# Designing a minibinder against an ORC1/DEAH AAA+ ATPase domain

An exposed strand edge flanked by arginine-rich helices poses a mixed chemical problem. Its backbone offers hydrogen bonds with strict geometry, the nonpolar side chains beside it can be buried, and the surrounding charges need either water or a partner. Such a site occurs on our target, an ORC1/DEAH AAA+ ATPase domain-containing protein from Gammaproteobacteria, and we approach it through a ranked series of variants of an 82-residue minibinder. All structures and outcomes here are computed predictions rather than measurements, and real binding may differ.

Target sequence, possibly one domain of the full protein: MKLKQQLSEFMAASGMNQTQIATQIGKSPAVVSQYLKGHYRGDNSKLERQLKQLMERYQQKRKNIKLGFVETQTARRIMRLVSMAHEDCEIQLVIGEAGLGKTVTLKEYANDHADVIFIEVEPTFNAKVLLATLCDKLGLGPSRTNHEMFEAVRAKLNNSGRLLIIDEAELLQHKPLEILRRLHDLAGIGVVLAGMPRLRANLRGKRGEFKQLYSRVAFALDLGQRLSDDDLGLMAASALGTDDHNACLIDACDGNARRLAKLVRGIKRYADDSGEPISDKMIEQFSEMLIR

Starting binder: MKRVKVELEGDIVRITGPDGVILEVHKEKLMNDDEPKEWVIPTAGGIVEVDAYGANSEEKLRKVLEKAEEKLNELEEEDAAR

Here is the predicted structure of the unmutated complex.
Amino acid sequence: MKLKQQLSEFMAASGMNQTQIATQIGKSPAVVSQYLKGHYRGDNSKLERQLKQLMERYQQKRKNIKLGFVETQTARRIMRLVSMAHEDCEIQLVIGEAGLGKTVTLKEYANDHADVIFIEVEPTFNAKVLLATLCDKLGLGPSRTNHEMFEAVRAKLNNSGRLLIIDEAELLQHKPLEILRRLHDLAGIGVVLAGMPRLRANLRGKRGEFKQLYSRVAFALDLGQRLSDDDLGLMAASALGTDDHNACLIDACDGNARRLAKLVRGIKRYADDSGEPISDKMIEQFSEMLIR
Amino acid sequence: MKRVKVELEGDIVRITGPDGVILEVHKEKLMNDDEPKEWVIPTAGGIVEVDAYGANSEEKLRKVLEKAEEKLNELEEEDAAR
Repeated sequence: MKLKQQLSEFMAASGMNQTQIATQIGKSPAVVSQYLKGHYRGDNSKLERQLKQLMERYQQKRKNIKLGFVETQTARRIMRLVSMAHEDCEIQLVIGEAGLGKTVTLKEYANDHADVIFIEVEPTFNAKVLLATLCDKLGLGPSRTNHEMFEAVRAKLNNSGRLLIIDEAELLQHKPLEILRRLHDLAGIGVVLAGMPRLRANLRGKRGEFKQLYSRVAFALDLGQRLSDDDLGLMAASALGTDDHNACLIDACDGNARRLAKLVRGIKRYADDSGEPISDKMIEQFSEMLIR
Repeated sequence: MKRVKVELEGDIVRITGPDGVILEVHKEKLMNDDEPKEWVIPTAGGIVEVDAYGANSEEKLRKVLEKAEEKLNELEEEDAAR
């Protein structure tokens, strides 16, 4: 991806216009405009380094506002189930609504274990895309056929003790799921399938066509629809460094960790910008602005 | 007071916690023909191990499930006391 395209995407995501970018790098808006149009005749290498540094500083600043991993009881349930799949080479199912901390927990496990392959499924995923993704993550060269890719992946994974974590697995059709079952059976690896409640319906009761995969599932964990107040309190206290506002934050986020993260990010940014201390009133005002 | 319920519904063993969290396993994972079998149940508070040795019928399986329910509720009582 060329830097010009990256800058255009950055402007869209950040809301910064050309004038604001120019100010941050000590240049005129005309320089930024000319660069984007391919007409800048100055030192492009120096300009591009300045633009890249700006984008990197902005991304690091946003990263510091993000809610980090907190070891809630929900996270501990997920970690234990995943660890069993990993150690015992079993297929496990993790089911929950959005906003329960599923993905964050699974990513934390994968970050802590070098032998874990984490895949987040996209709506266009089919057998070819799954196998190509696995080849890429395993350092295998491209192949022309699904059969060749499957055999290369199977051989690489064979008795390796590795774990596949597949998030948003409800988006997978029959063939990709069959490939995962066969990899489990033939290579002796663990597999965790995680996603929305539709995943369980797809495997168990609605279609019946996934019977071989369903019979392999050791445990299916259903996290329900919301986090407990205790779990939310742990997340809130971790994010603010105090439990002074726990009751207000718990009430405002209605069991949803993603909503809590958005709320905390907004109030911390406002408090930093305004110099005002965080208050329950500030929290209530920001809560009313968020889409439920 | 039983906070945890362990049931067999058809072919599915279902563990329901007090907060609505559900853990399911297919009964065939527990059934055996007089072989050593230990059922390892993951919980937020730890691992619960249940002797499933010789569970070769639904009657014997239900006895294993009753033992599991007792152990899981004992763990819940210990956690609540903290």

In the starting model, the binder's third strand pairs with the target's strand, with backbone hydrogen bonds from binder I22 and E24 to target D222 and A220. The side chains of binder V21, L23 and V25 lie along a surface formed by target R77, F219, L221 and L223. The binder's fourth strand and the following loop meet the target helix carrying Q73, R77, R80 and M84, while binder D19 forms a salt bridge with target R77.

Each round makes a mutation in the working design, meaning the best variant so far, and is compared with it.

## Round 1: P42→M

P42→M is predicted to be strongly deleterious. The proline, in the binder's fourth strand, nestles against target R80, M84 and F219. With methionine there, the binder can no longer be placed reliably on the target. Proline is compact and restricts its own backbone, so a longer, flexible side chain may spoil both the fit and the local strand shape.

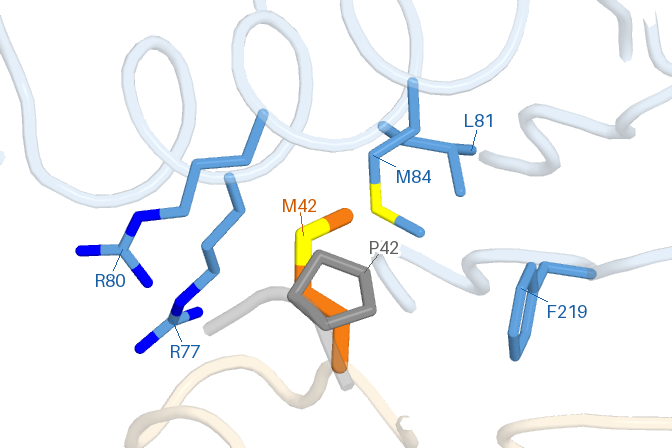
P42→M beside target R80, L81, M84 and F219, with the old side chain in gray, the new one in orange and target residues in blue. Here and below, any dashes link polar atoms that lie close in one sampled model; the text counts only contacts that most of the models share.

## Round 2: A44→F

The A44→F variant ranks far lower than the working design. In the loop after the binder's fourth strand, alanine touches target Q73 and R77. Phenylalanine keeps Q73 but trades R77 for R76. Elsewhere, binder V21 loses target L223, while binder K29 gains a salt bridge with target E90. These distant changes suggest that the bulky ring shifts the binder, at a cost the new charge pair does not repay.

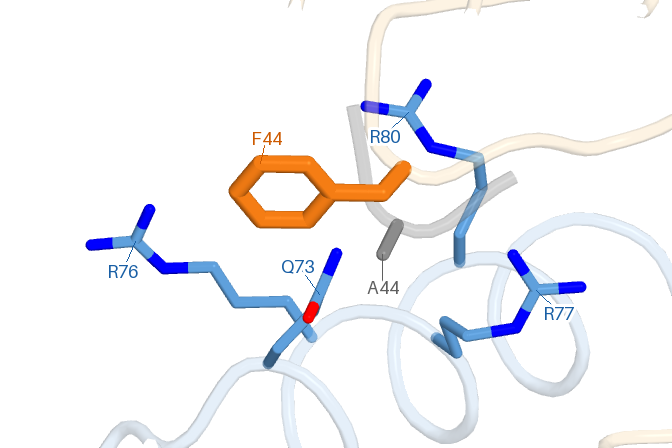
A44→F with target Q73, R76, R77 and R80.

## Round 3: L23→R

L23→R is expected to hurt severely. Leucine sits in the middle of the binder's pairing strand, against target F219 and L221, and the arginine variant yields no dependable binding arrangement. A likely reason is that this nonpolar surface would strip water from the charged guanidinium group without offering a countercharge.

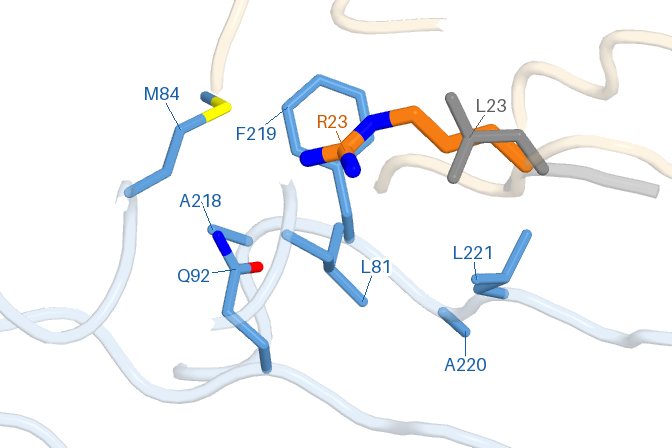
L23→R, with the variant laid onto the earlier design's pose, near target L81, F219 and L221.

## Round 4: G46→E

G46→E is predicted to be neutral. This glycine, in the binder's fifth strand, only grazes target R80. Despite the nearby positive charge, glutamate finds no consistent partner, although neighboring binder G45 gains a backbone hydrogen bond to R80. Opposite charges on an exposed surface need not pair, since water already serves both well. The mutation is not kept.

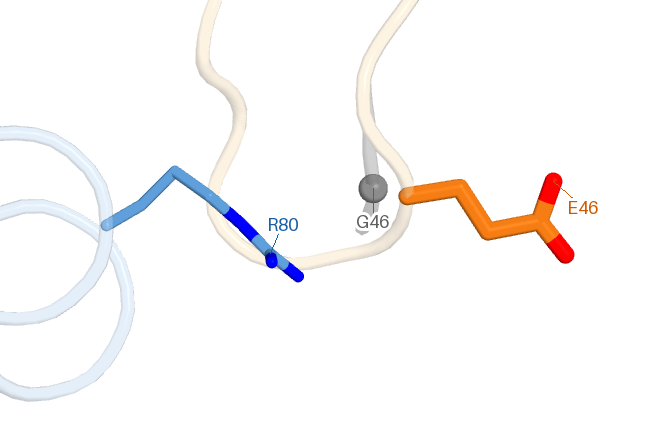
G46→E near target R80.

## Round 5: G45→Q

With G45→Q, predicted affinity decreases sharply. The binder's loop glycine makes only glancing contact with target R80, and the glutamine variant has no reliably modelled position on the target. So slight an original contact does not explain so large an effect. The starting binder remains the working design.

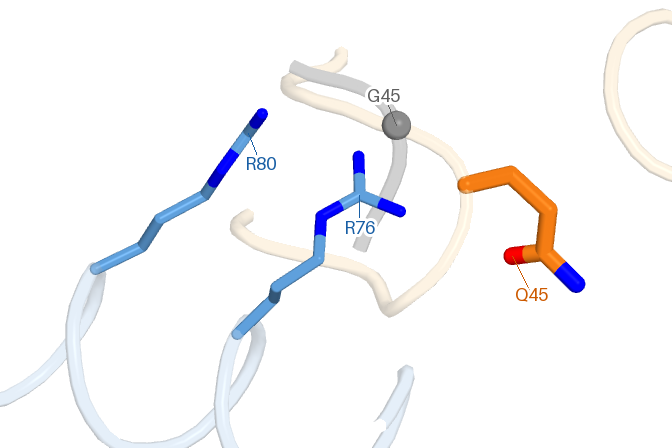
G45→Q with target R76 and R80.

## Round 6: G17→W

G17→W is predicted to be highly beneficial. Glycine, in the binder's second strand, has no lasting contact with the target, whereas tryptophan reaches across to lie against target R77. An indole ring suits arginine because it can cover the aliphatic part of the side chain and attract the charged end through a cation–π interaction. That plausibly outweighs the accompanying loss of contact between binder W39 and target F219. W17 is carried forward in the working design.

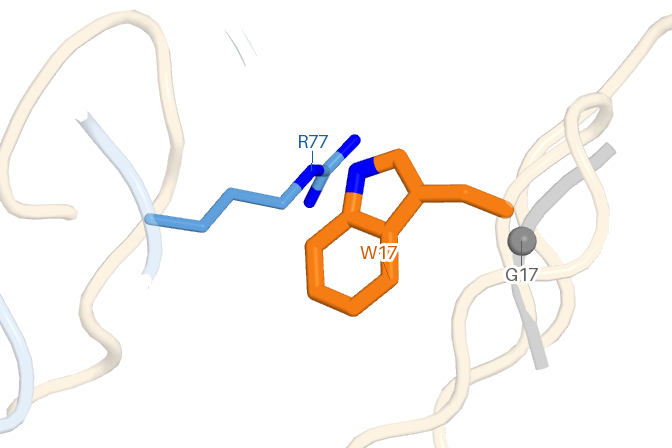
G17→W beside target R77.

## Round 7: V21→A

V21→A is predicted to be tolerated, with no clear gain or loss. Valine, in the binder's pairing strand, touches target R77 and L223, while the smaller alanine reaches only R77. Binder P42 meanwhile picks up target L81. Either the L223 contact contributes little or the new packing compensates for it. The working design keeps valine.

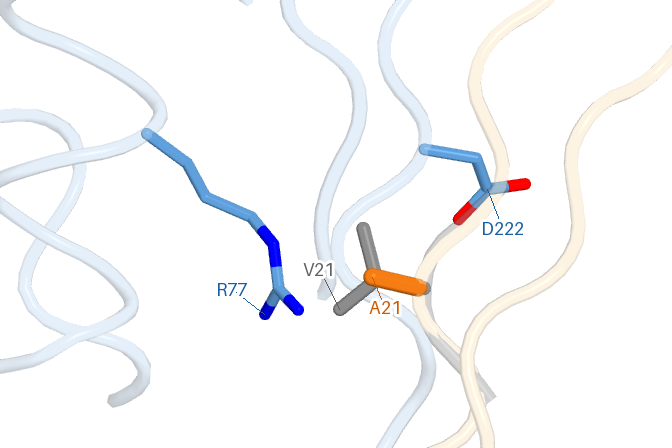
V21→A, with the old binder laid onto the new pose, near target R77 and D222.

## Round 8: G45→W

G45→W ranks about level with the working design. Where the loop glycine brushes target R80, tryptophan rests against target Q73. Binder K29 gains a hydrogen bond to the backbone of target S215, but binder E24 loses a salt bridge with target R204, so the changes may cancel. Since tryptophan is accommodated, neither size nor a strict need for glycine readily explains the glutamine result, though that variant also lacks W17. Glycine stays.

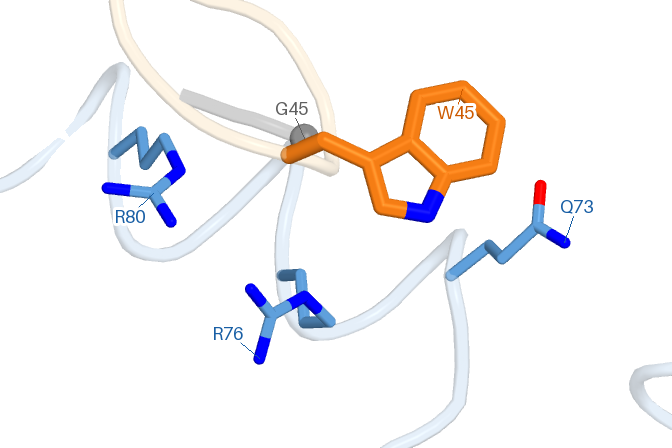
G45→W with target Q73, R76 and R80.

## Round 9: L23→Y

L23→Y is predicted to be deleterious. Like leucine, tyrosine contacts target F219 and L221, but its surroundings change. Binder V25 and K29 now touch target A218, K29 forms a salt bridge with target E90, and binder W17 comes away from target R77. The larger ring may tilt the binder at the expense of the tryptophan contact. Taken with the arginine result, this suggests that position 23 suits a nonpolar side chain of moderate size.

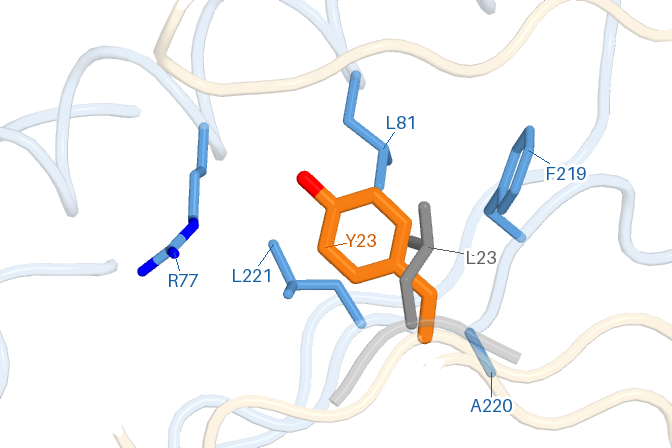
L23→Y among target R77, L81, F219 and L221.

## Round 10: V25→T

With V25→T, predicted affinity increases. Valine, at the far end of the binder's pairing strand, leans on target F219. Threonine has nearly the same branched shape and keeps that contact, while its hydroxyl adds a hydrogen bond to the backbone of target A218. Binder K29 also gains one to the backbone of target S215. The benefit probably comes from satisfying backbone polar groups without giving up packing. T25 joins W17 in the working design.

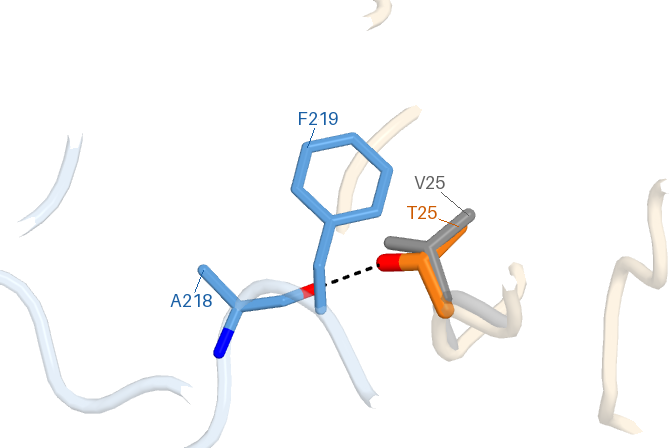
V25→T beside target A218 and F219.

## Round 11: V21→E

V21→E is expected to hurt. In the current working design, valine contacts just target R77. Glutamate forms a salt bridge with that arginine and a hydrogen bond with target T74, and it lies against both as well as target L223. However, it also comes close to the negative charge of target D231. Repulsion and the cost of partly burying a carboxylate may outweigh the added interactions, and the tolerated alanine would pay neither penalty.

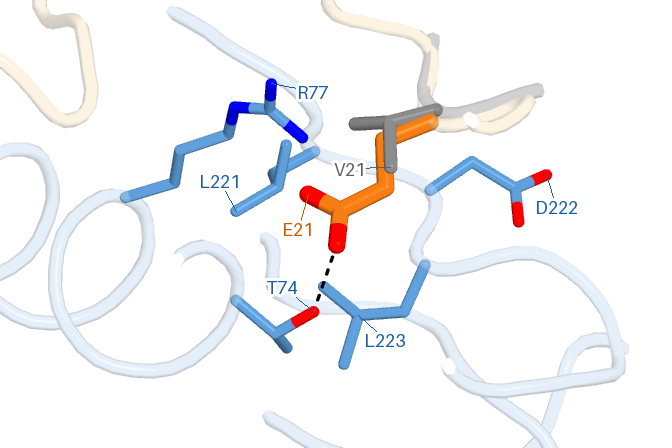
V21→E with target T74, R77 and L223.

## Round 12: I41→V

I41→V leaves predicted affinity essentially unchanged. At this position in the binder's fourth strand, both residues only skim target F219. Valine is shorter by one carbon but remains nonpolar and β-branched, which seems sufficient. Isoleucine is retained.

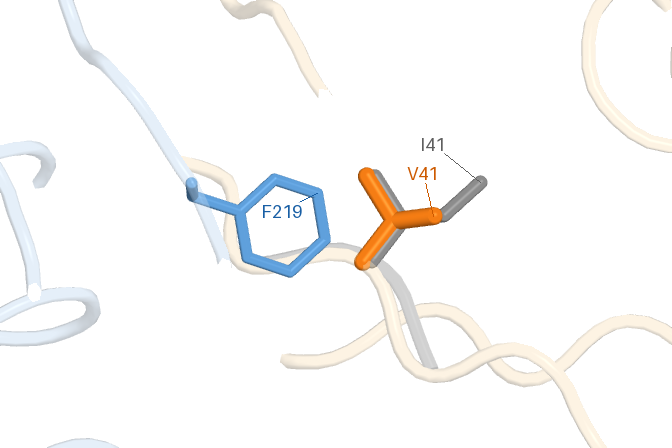
I41→V near target F219.

## Round 13: A81→R

The mutation A81→R, near the end of the binder's helix, is predicted to be neutral. Neither side chain makes steady contact with the target, so the added charge is probably too remote to matter. The working design is unchanged.

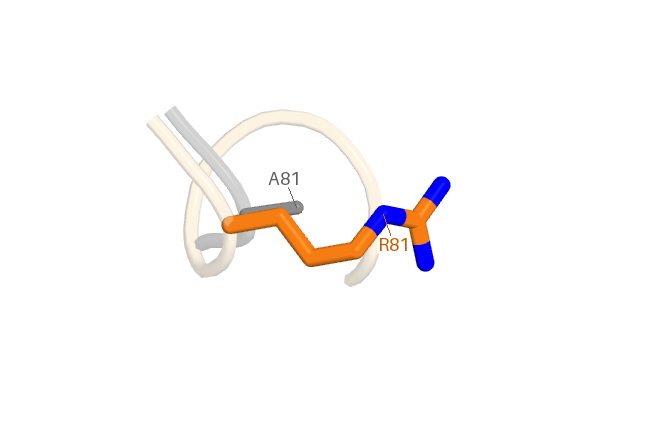
A81→R on the binder, with no target residue close enough to be drawn.

## Round 14: P42→I

P42→I is predicted to be very damaging. Isoleucine preserves the proline's contacts with target R80 and M84 but exchanges target F219 for L81, and binder K29 loses its hydrogen bond to the backbone of target S215. Methionine and isoleucine are both hydrophobic and both rank far below proline, which suggests that the ring's compact shape or backbone restraint is what matters here.

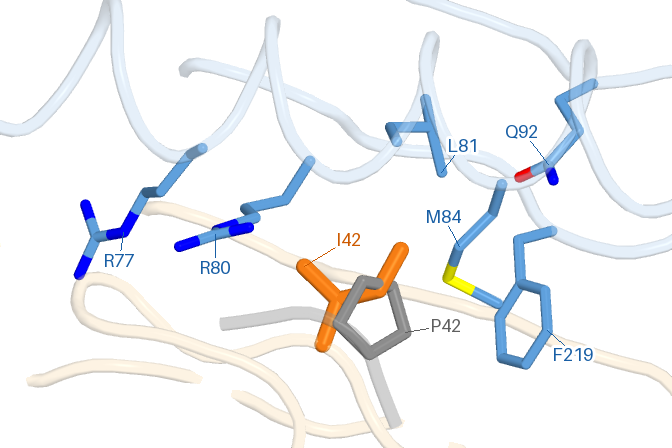
P42→I among target R80, L81, M84 and F219.

## Round 15: I41→Q

The I41→Q variant ranks much lower. Isoleucine has only marginal contact with target F219, and glutamine is similarly peripheral to target M84 and F219, so the interface contacts do not account for the drop. Because valine is tolerated, one inference is that a nonpolar, β-branched residue here supports the binder's own fold and holds the adjacent P42 in place.

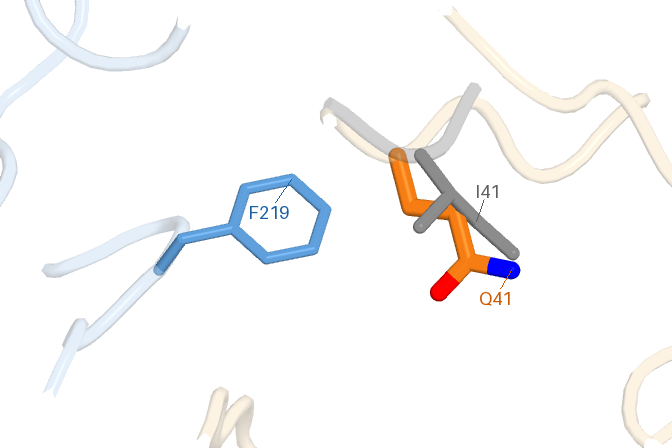
I41→Q near target F219.

## Round 16: G45→W

G45→W, now made in the design containing T25, is again predicted to be neutral. In place of glycine's faint contact with target R80, tryptophan lies against target Q73 and R76. An aromatic ring beside an arginine therefore does not automatically bring the predicted benefit seen at binder position 17. The mutation is not kept.

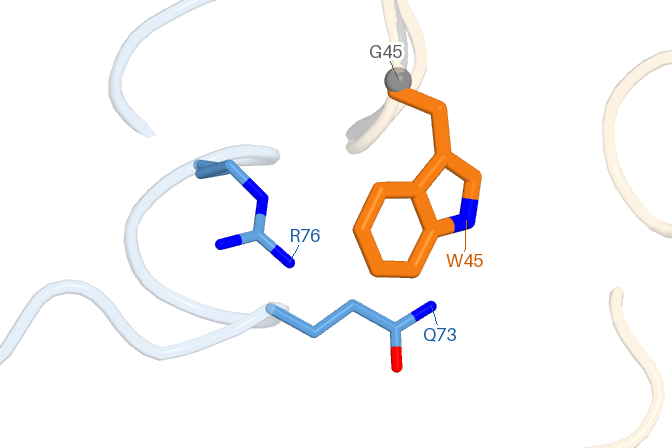
G45→W with target Q73 and R76.

## The resulting design: G17→W/V25→T

The best design of the series carries G17→W/V25→T. It ranks far higher than the start, and its interface is predicted with confidence.

Final binder: MKRVKVELEGDIVRITWPDGVILETHKEKLMNDDEPKEWVIPTAGGIVEVDAYGANSEEKLRKVLEKAEEKLNELEEEDAAR

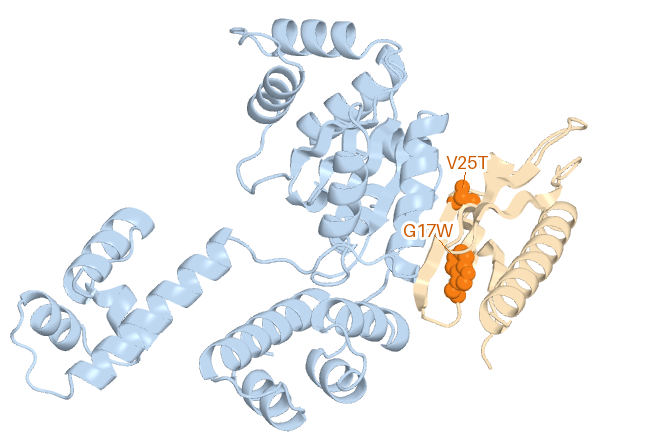
The whole final complex, with the target in pale blue, the binder in pale orange and the side chains changed by G17→W/V25→T as orange spheres.

## What this target wants from a binder

The predictions favor a binder that extends the target's sheet, pairing the backbone of binder I22 and E24 with target D222 and A220. Along that binder strand, position 23 does best with leucine over target F219 and L221. Position 25 does best with threonine, which combines packing against F219 with a hydrogen bond to the backbone of target A218.

Against the target's helix, the favored binder residues are tryptophan at 17, covering target R77, and proline at 42, fitted among target R80, M84 and F219. Binder V40 and I47 also meet target M84, and binder D19 and E24 form salt bridges with target R77 and R204, although no round tests these binder residues directly.

The predictions also favor keeping binder position 21 small and uncharged, position 41 nonpolar and branched, and position 44 small. They argue against arginine or tyrosine at 23, glutamate at 21, glutamine at 41 or 45, phenylalanine at 44, and larger hydrophobic residues in place of proline at 42. On this surface, an added contact is expected to help mainly when it leaves the central packing intact and carries no offsetting cost in charge or shape.